# Side-chain swaps in a minibinder against a DjlA domain protein

The target is a bacterial co-chaperone DjlA N-terminal domain-containing protein.

Target sequence: MTREEALNIIGICLTMARVDLEFSQDEKHLLHELCNSISISDKEKGQMKSISGSLSEMVQRVENEDSKNTLVELLSLVAATDGFVDDVEENLLIKVMSNCGIKSDTHPYFGDDGLLDAAKVTEDRENVIVRLQEWASSHPPA

Starting binder sequence: RPPTRRERVRRKLLRWLRRAEAAGDARRVAFYRSFLRYLETGDLDYLPVGPPESLDPDFYNDPFDQ

Co-folded model of the target and the binder:
């Protein structure tokens, strides 16, 4: 995963968090934790503010398979932040997964009912964040 | 029955669109119309991504701006 891809992934997460036109405190805290985990620079925060266009275009910039897997993991954390998932966030997640070629019906975070299982996602949260921090330690901002 | 989250989002977008139209704020009008198109179609090509300052003042709460 490149740092540019990581910034695009966080931008996609922010778009999902605001898809209901509300940005909850739990979602704000998660997004801050993600930015801190990658040691985001002030320059990189500025780059994110200038992002424009459509979500489809941002997803296309996430090119590496490992980066696509990370995107799905982080989006799932956002969708499950408050302990439940609504249909607006889940539909967006599934569409992003489809654009990445990742099938929701076989993904470990999805239950037998084909829906995102917030308990499975929450259980994996710390492992995802630790892996992100480990990635960042070998990929410092320029 | 209580409205779904999608119905609440749509109503909020329509309210903000009317305010933006009354204010002559073409950028917000385009943003809200594209977002509404996304809700109707499910097509990610319509879900707009943009800086928070291009939104209604109630969305100035960008974690990177605070």
């Amino acid at each position: 995963m490149t740092r540019e891809e990581a910034l695009n992934i966080i931008g996609i997460c922010l778009t999902m968090a605001r898809v209901d036109l509300e940005f909850s405190q739990d979602e704000k805290h998660l997004l801050h934790e993600l930015c801190n985990s990658i040691s985001i620079s002030d320059k990189e925060k500025g780059q994110m503010k200038s992002i424009s266009g459509s979500l489809s275009e941002m997803v296309q910039r996430v090119e590496n398979e490992d980066s696509k897997n990370t995107l799905v993991e982080l989006l799932s954390l956002v969708a499950a932040t408050d302990g439940f998932v609504d249909d607006v966030e889940e539909n967006l997640l599934i569409k992003v997964m489809s654009n990445c070629g990742i099938k929701s019906d076989t993904h470990p975070y999805f239950g037998d009912d084909g829906l995102l299982d917030a308990a499975k996602v929450t259980e994996d949260r710390e492992n995802v964040i630790v892996r992100l921090q480990e990635w960042a330690s070998s990929h410092p901002p320029a | 029955r209580p409205p779904t989250r999608r119905e609440r989002v749509r109503r909020k977008l329509l309210r903000w669109l009317r305010r933006a139209e009354a204010a002559g704020d073409a950028r917000r009008v385009a943003f809200y119309r594209s977002f509404l198109r996304y809700l109707e179609t499910g097509d990610l090509d319509y879900l707009p991504v943009g800086p928070p300052e291009s939104l209604d003042p109630d969305f100035y709460n960008d974690p990177f701006d605070q």

All structures and changes in binding described here are computed predictions, not laboratory measurements.

## Mutant 1: L47W + V49Q

L47W + V49Q ranks worse than the starting design, which remains the incumbent. Binder loop residues L47 and V49 make backbone hydrogen bonds with target L55 and G53, respectively. L47 also rests against target T15, L55 and L92, and V49 against target G53 and M58. The mutant cannot be placed reliably; a bulky indole, a polar amide or both may suit this largely nonpolar surface poorly.

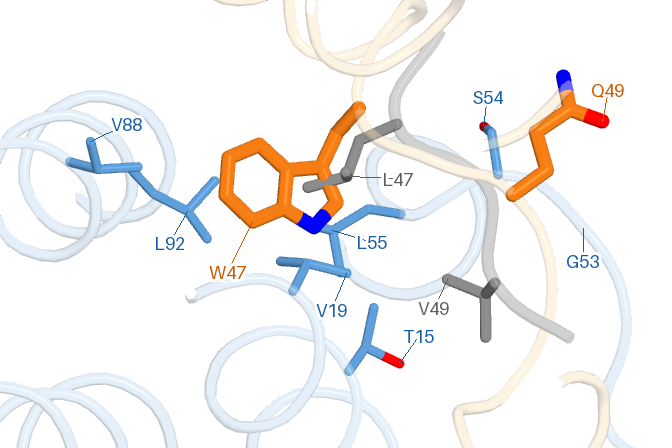
L47W + V49Q near target T15, G53, L55 and L92, with old side chains gray, new ones orange and target residues blue. The close-ups each come from a single predicted structure, whose polar contacts are dashed; the description keeps to bonds found in a majority of the models.

## Mutant 2: V9W + V49D

With V9W + V49D, predicted affinity falls sharply and no dependable pose emerges. V9, in the binder's first helix, lies against target D20 and L21, where tryptophan may be too large. Aspartate at binder position 49 would bring a charge beside hydrophobic target M58. Either swap could be responsible.

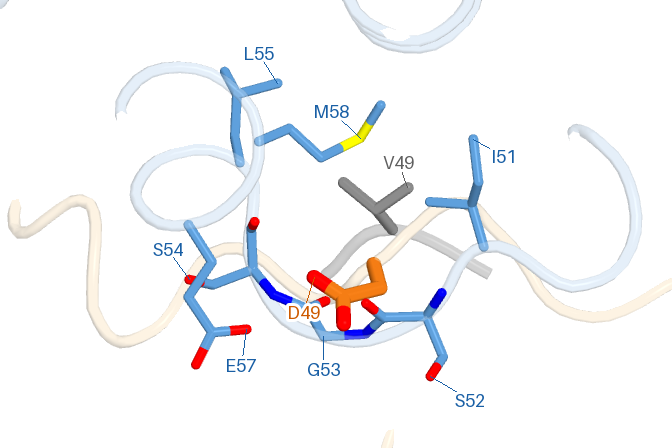
V49D laid onto the incumbent's pose, near target G53, L55, E57 and M58.

## Mutant 3: F59G

F59G ranks better and becomes the incumbent. The binder's loop phenylalanine only grazes target R18, and glycine makes no lasting contact. The pose shifts, however, bringing binder P51 against target K49 and binder L55 against target R18 and L21. The benefit is probably indirect: removing the ring and freeing the backbone may let the loop settle.

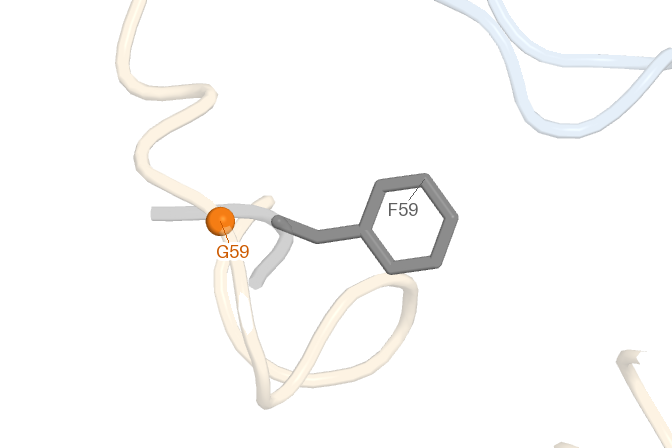
F59G with the old binder laid onto the new pose and no target residue near enough to draw.

## Mutant 4: V9K + F64Y

The calculation disfavors V9K + F64Y. Lysine keeps valine's contacts with target D20 and L21. Near the binder's tail, F64 nestles among target C35, I40, K45, M48 and K49, whereas tyrosine finds no stable partner. The pose moves, and binder L44 loses its backbone hydrogen bond with target S56. A hydroxyl may be unwelcome in the greasy pocket, although the lysine could also contribute.

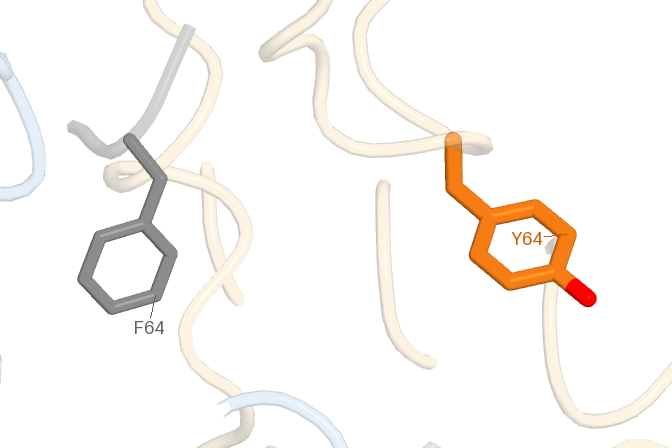
F64Y with the old binder laid onto the new pose and no target residue within drawing range.

## Mutant 5: L55I

L55I leaves predicted binding about the same, so the incumbent stays. This binder loop leucine touches target R18 and L21, while isoleucine reaches only R18. Its contact with L21 therefore appears dispensable.

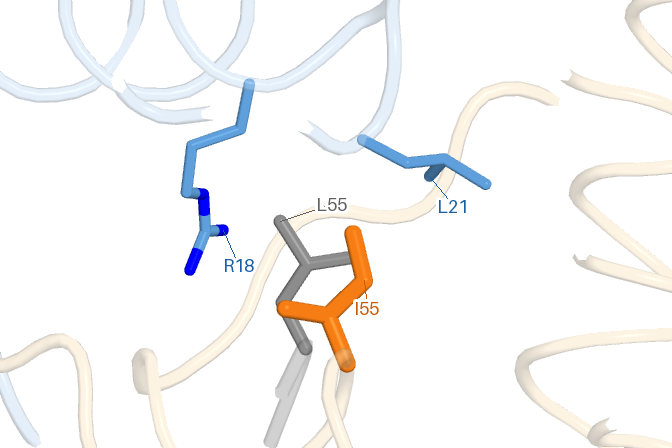
Binder swap L55I beside target R18 and L21.

## Mutant 6: L13M + L44V

Predicted binding is far weaker for L13M + L44V, whose placement is uncertain. In the incumbent, L13 of the first helix meets target L21. Binder loop residue L44 lies against target L55, S56, K95 and V96 and pairs its backbone with S56. A shorter, beta-branched valine may fill this site poorly, but its effect cannot be separated from methionine's.

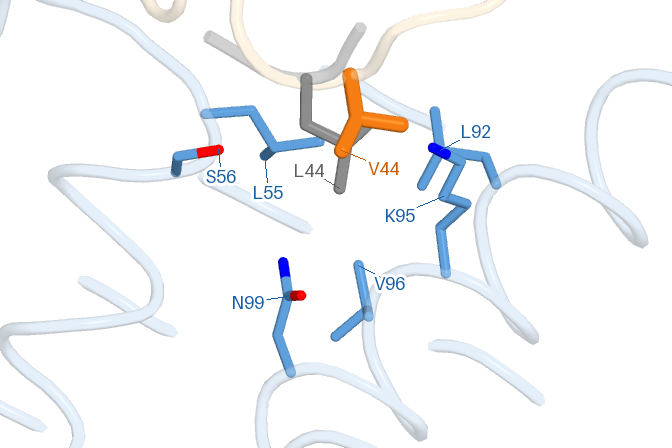
L44V among target L55, S56, K95 and V96.

## Mutant 7: P51K + Y60W

P51K + Y60W ranks about level with the incumbent and is not kept. Lysine loosens the binder loop's contact with target K49, while tryptophan reaches target R18 and L21 from a previously unengaged position. Binder V49 gains contacts with target S52 and G53, but binder N61 leaves target F23. These changes may cancel.

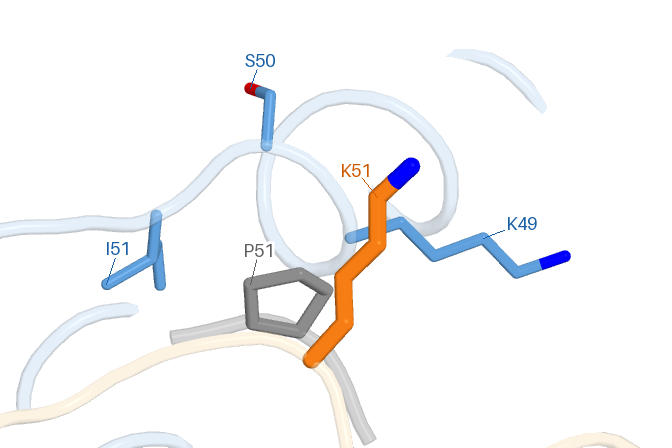
P51K near target K49, S50 and I51.

## Mutant 8: P51S + L55I

Predicted affinity hardly moves with P51S + L55I, and neither swap is retained. Serine only brushes target K49 and I51, and isoleucine again holds target R18 without L21. Since L55I alone is neutral, proline seems unnecessary at binder position 51.

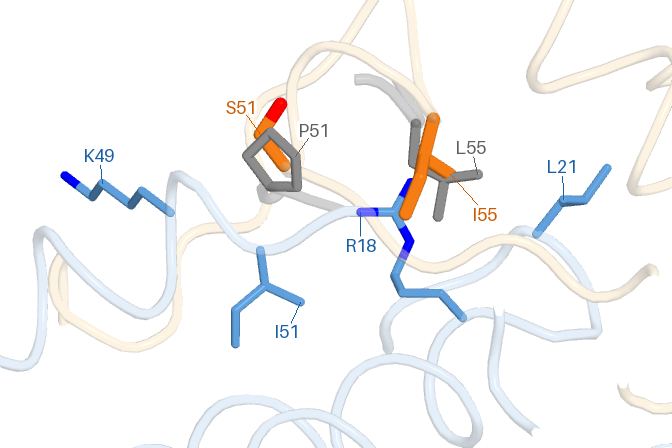
P51S + L55I with target R18, L21, K49 and I51.

## Mutant 9: V9A

V9A is neither favored nor disfavored, leaving the incumbent in place. Alanine still touches target D20 and L21. Nearby, binder R8 gains a salt bridge with target E22, and binder K12 a hydrogen bond to the target L21 backbone. A small side chain appears sufficient here, and the added contacts bring no net gain.

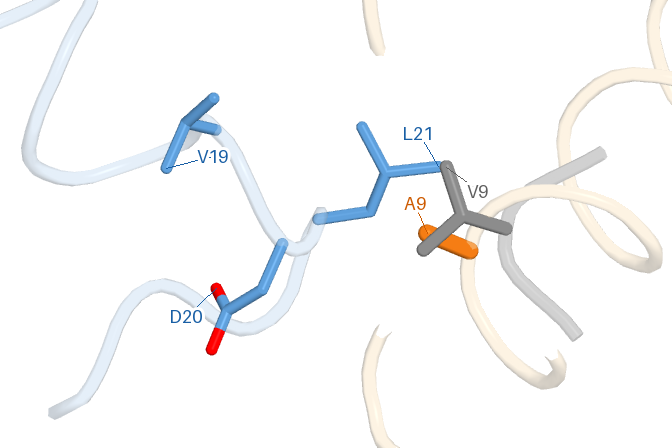
V9A beside target V19, D20 and L21.

## Mutant 10: L13F + P63D

L13F + P63D ranks worse. Phenylalanine preserves the contact with target L21, but binder F35 and L55 lose theirs. In the binder's tail, aspartate trades proline's packing against target L14 for a salt bridge with target K28, and binder F64 picks up target L31 and H32. Crowding around target L21 or a displaced tail may outweigh the new charge pair.

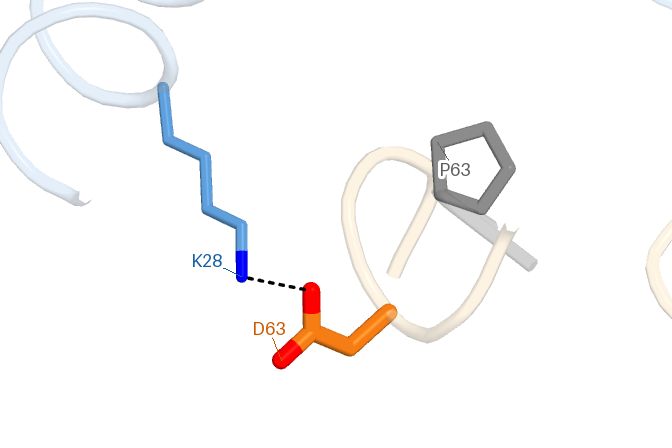
P63D near target K28, with the old binder laid onto the new pose.

## Mutant 11: D45L + L47I

Predicted affinity decreases steeply with D45L + L47I, and the complex has no trustworthy pose. Binder D45 hydrogen-bonds to target S56, which a leucine side chain cannot do. Isoleucine branches close to the backbone and might disturb the pairing of binder position 47 with target L55. Either change could unseat the loop.

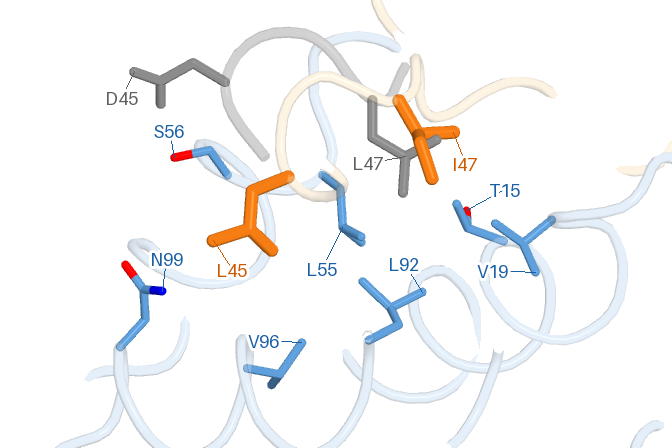
D45L + L47I near target T15, L55, S56 and L92.

## Mutant 12: F35H

F35H makes little difference to the ranking and is set aside. F35, in the binder's second helix, contacts target V19 and L21. Histidine keeps only V19 but adds a hydrogen bond to its backbone, perhaps compensating. Binder Y60 also gains target R18 as other loop contacts lapse.

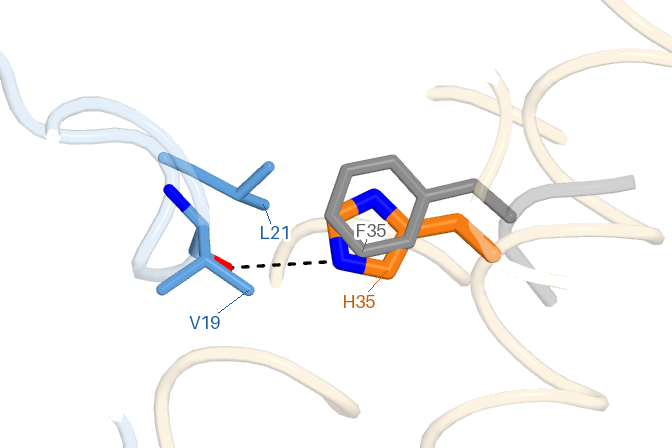
F35H beside target V19 and L21.

## Mutant 13: L47M + L55Y

The calculation favors L47M + L55Y, making it the incumbent. Methionine retains target T15 and L55, including the backbone hydrogen bond, but gives up target L92, which binder Y38 now touches. Tyrosine keeps target R18 and loses L21. Binder R5 gains a salt bridge with target E22, and binder P63 meets target F23. Flexible methionine may permit better packing nearby, though neither swap is tested alone.

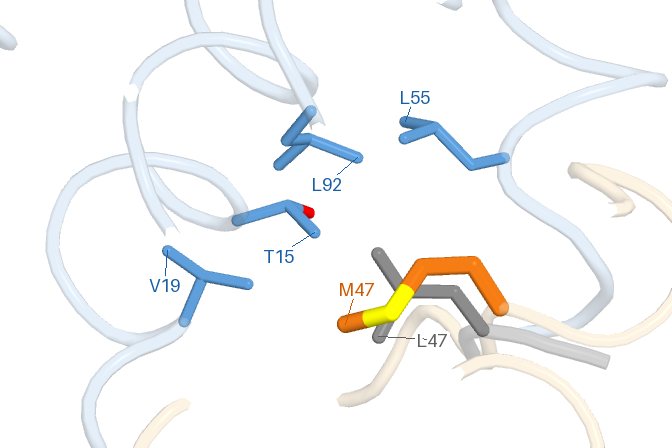
L47M among target T15, V19, L55 and L92.

## Mutant 14: R5A + Y55F

Predicted affinity rises with R5A + Y55F, and both swaps carry forward. In the first helix, alanine gives up arginine's salt bridges with target E22 and D86 but still touches target D86 and V88. The backbones of binder A5 and R6 now hydrogen-bond to target D87, and binder V49 gains target S52 and G53. Phenylalanine, like tyrosine, leans on target R18. The smaller alanine may let the helix approach more closely, although the gain belongs to the pair.

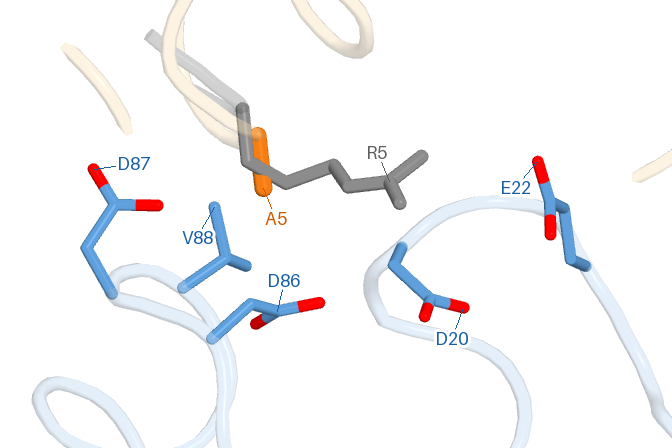
R5A near target E22, D86, D87 and V88.

## Mutant 15: L13F + D45N

L13F + D45N gives weaker predicted binding. Phenylalanine still meets target L21, and asparagine preserves the hydrogen bond to target S56. Elsewhere, binder A5 loses its bond to target D87, binder M47 leaves target T15, and binder F35 leaves target L21. That last loss accompanies both L13F mutants, suggesting crowding by the ring, though removing aspartate's charge may also matter.

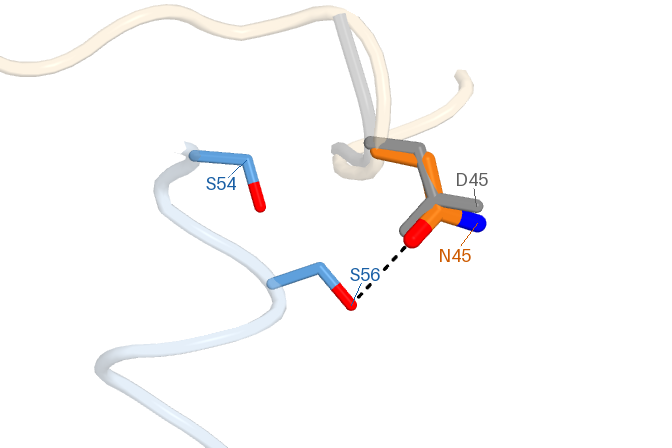
D45N beside target S54 and S56.

## Mutant 16: G42N + L44K

G42N + L44K ranks far worse and yields no reliable pose. Binder loop residue G42 scarcely reaches target K95, while binder L44 sits against target S56, K95, V96 and N99. Lysine would put a positive charge beside target K95 and nonpolar V96, a plausible penalty. Replacing glycine might also strain the loop.

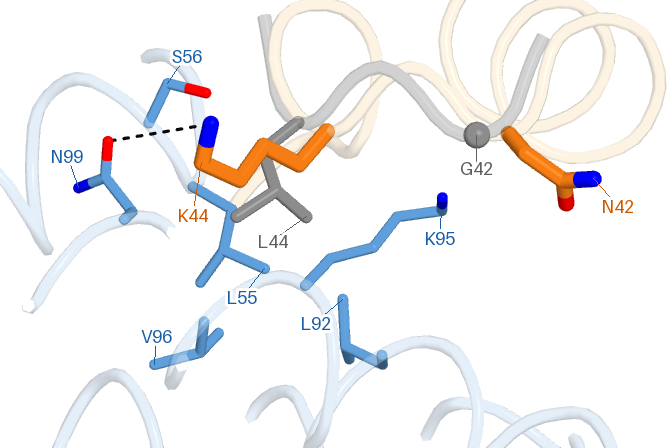
G42N + L44K near target S56, K95, V96 and N99.

## What the target wants from a binder

Mutant 14 is the best design overall and ranks far better than the start, from which it differs by R5A + L47M + L55F + F59G.

Final binder sequence: RPPTARERVRRKLLRWLRRAEAAGDARRVAFYRSFLRYLETGDLDYMPVGPPESFDPDGYNDPFDQ

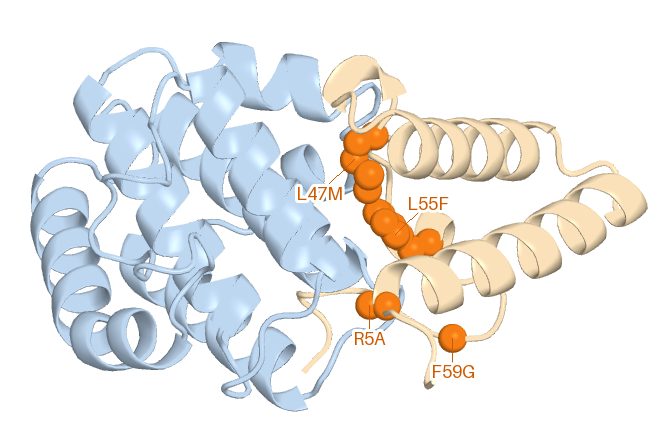
The final complex, with the target pale blue, the binder pale orange and side chains that differ from the start as orange spheres.

The predictions favor a binder loop whose positions 44, 47 and 49 pair with the backbone of target S56, L55 and G53. Their preferred side chains are nonpolar: leucine at 44, methionine or leucine at 47 and valine at 49, with aspartate at 45 bonding to target S56.

In the confidently modelled final interface, binder V9, K12, L13, W16 and F35 surround target L21, and earlier mutants tolerate alanine at 9 and histidine at 35. Binder P52 and F55 rest on target R18. In the tail, binder D62 pairs with target K49, P63 covers target L14 and F23, and F64 fills the pocket at target C35 and M48. The calculation also favors glycine at binder position 59, and alanine at 5 together with phenylalanine at 55.

The warnings all come from paired swaps, so individual blame is uncertain. On the binder, the predictions argue against charged or polar residues at 44 and 49, beta-branching at 44 and 47, large rings at 13 and 47, and replacing D45, P63 or F64.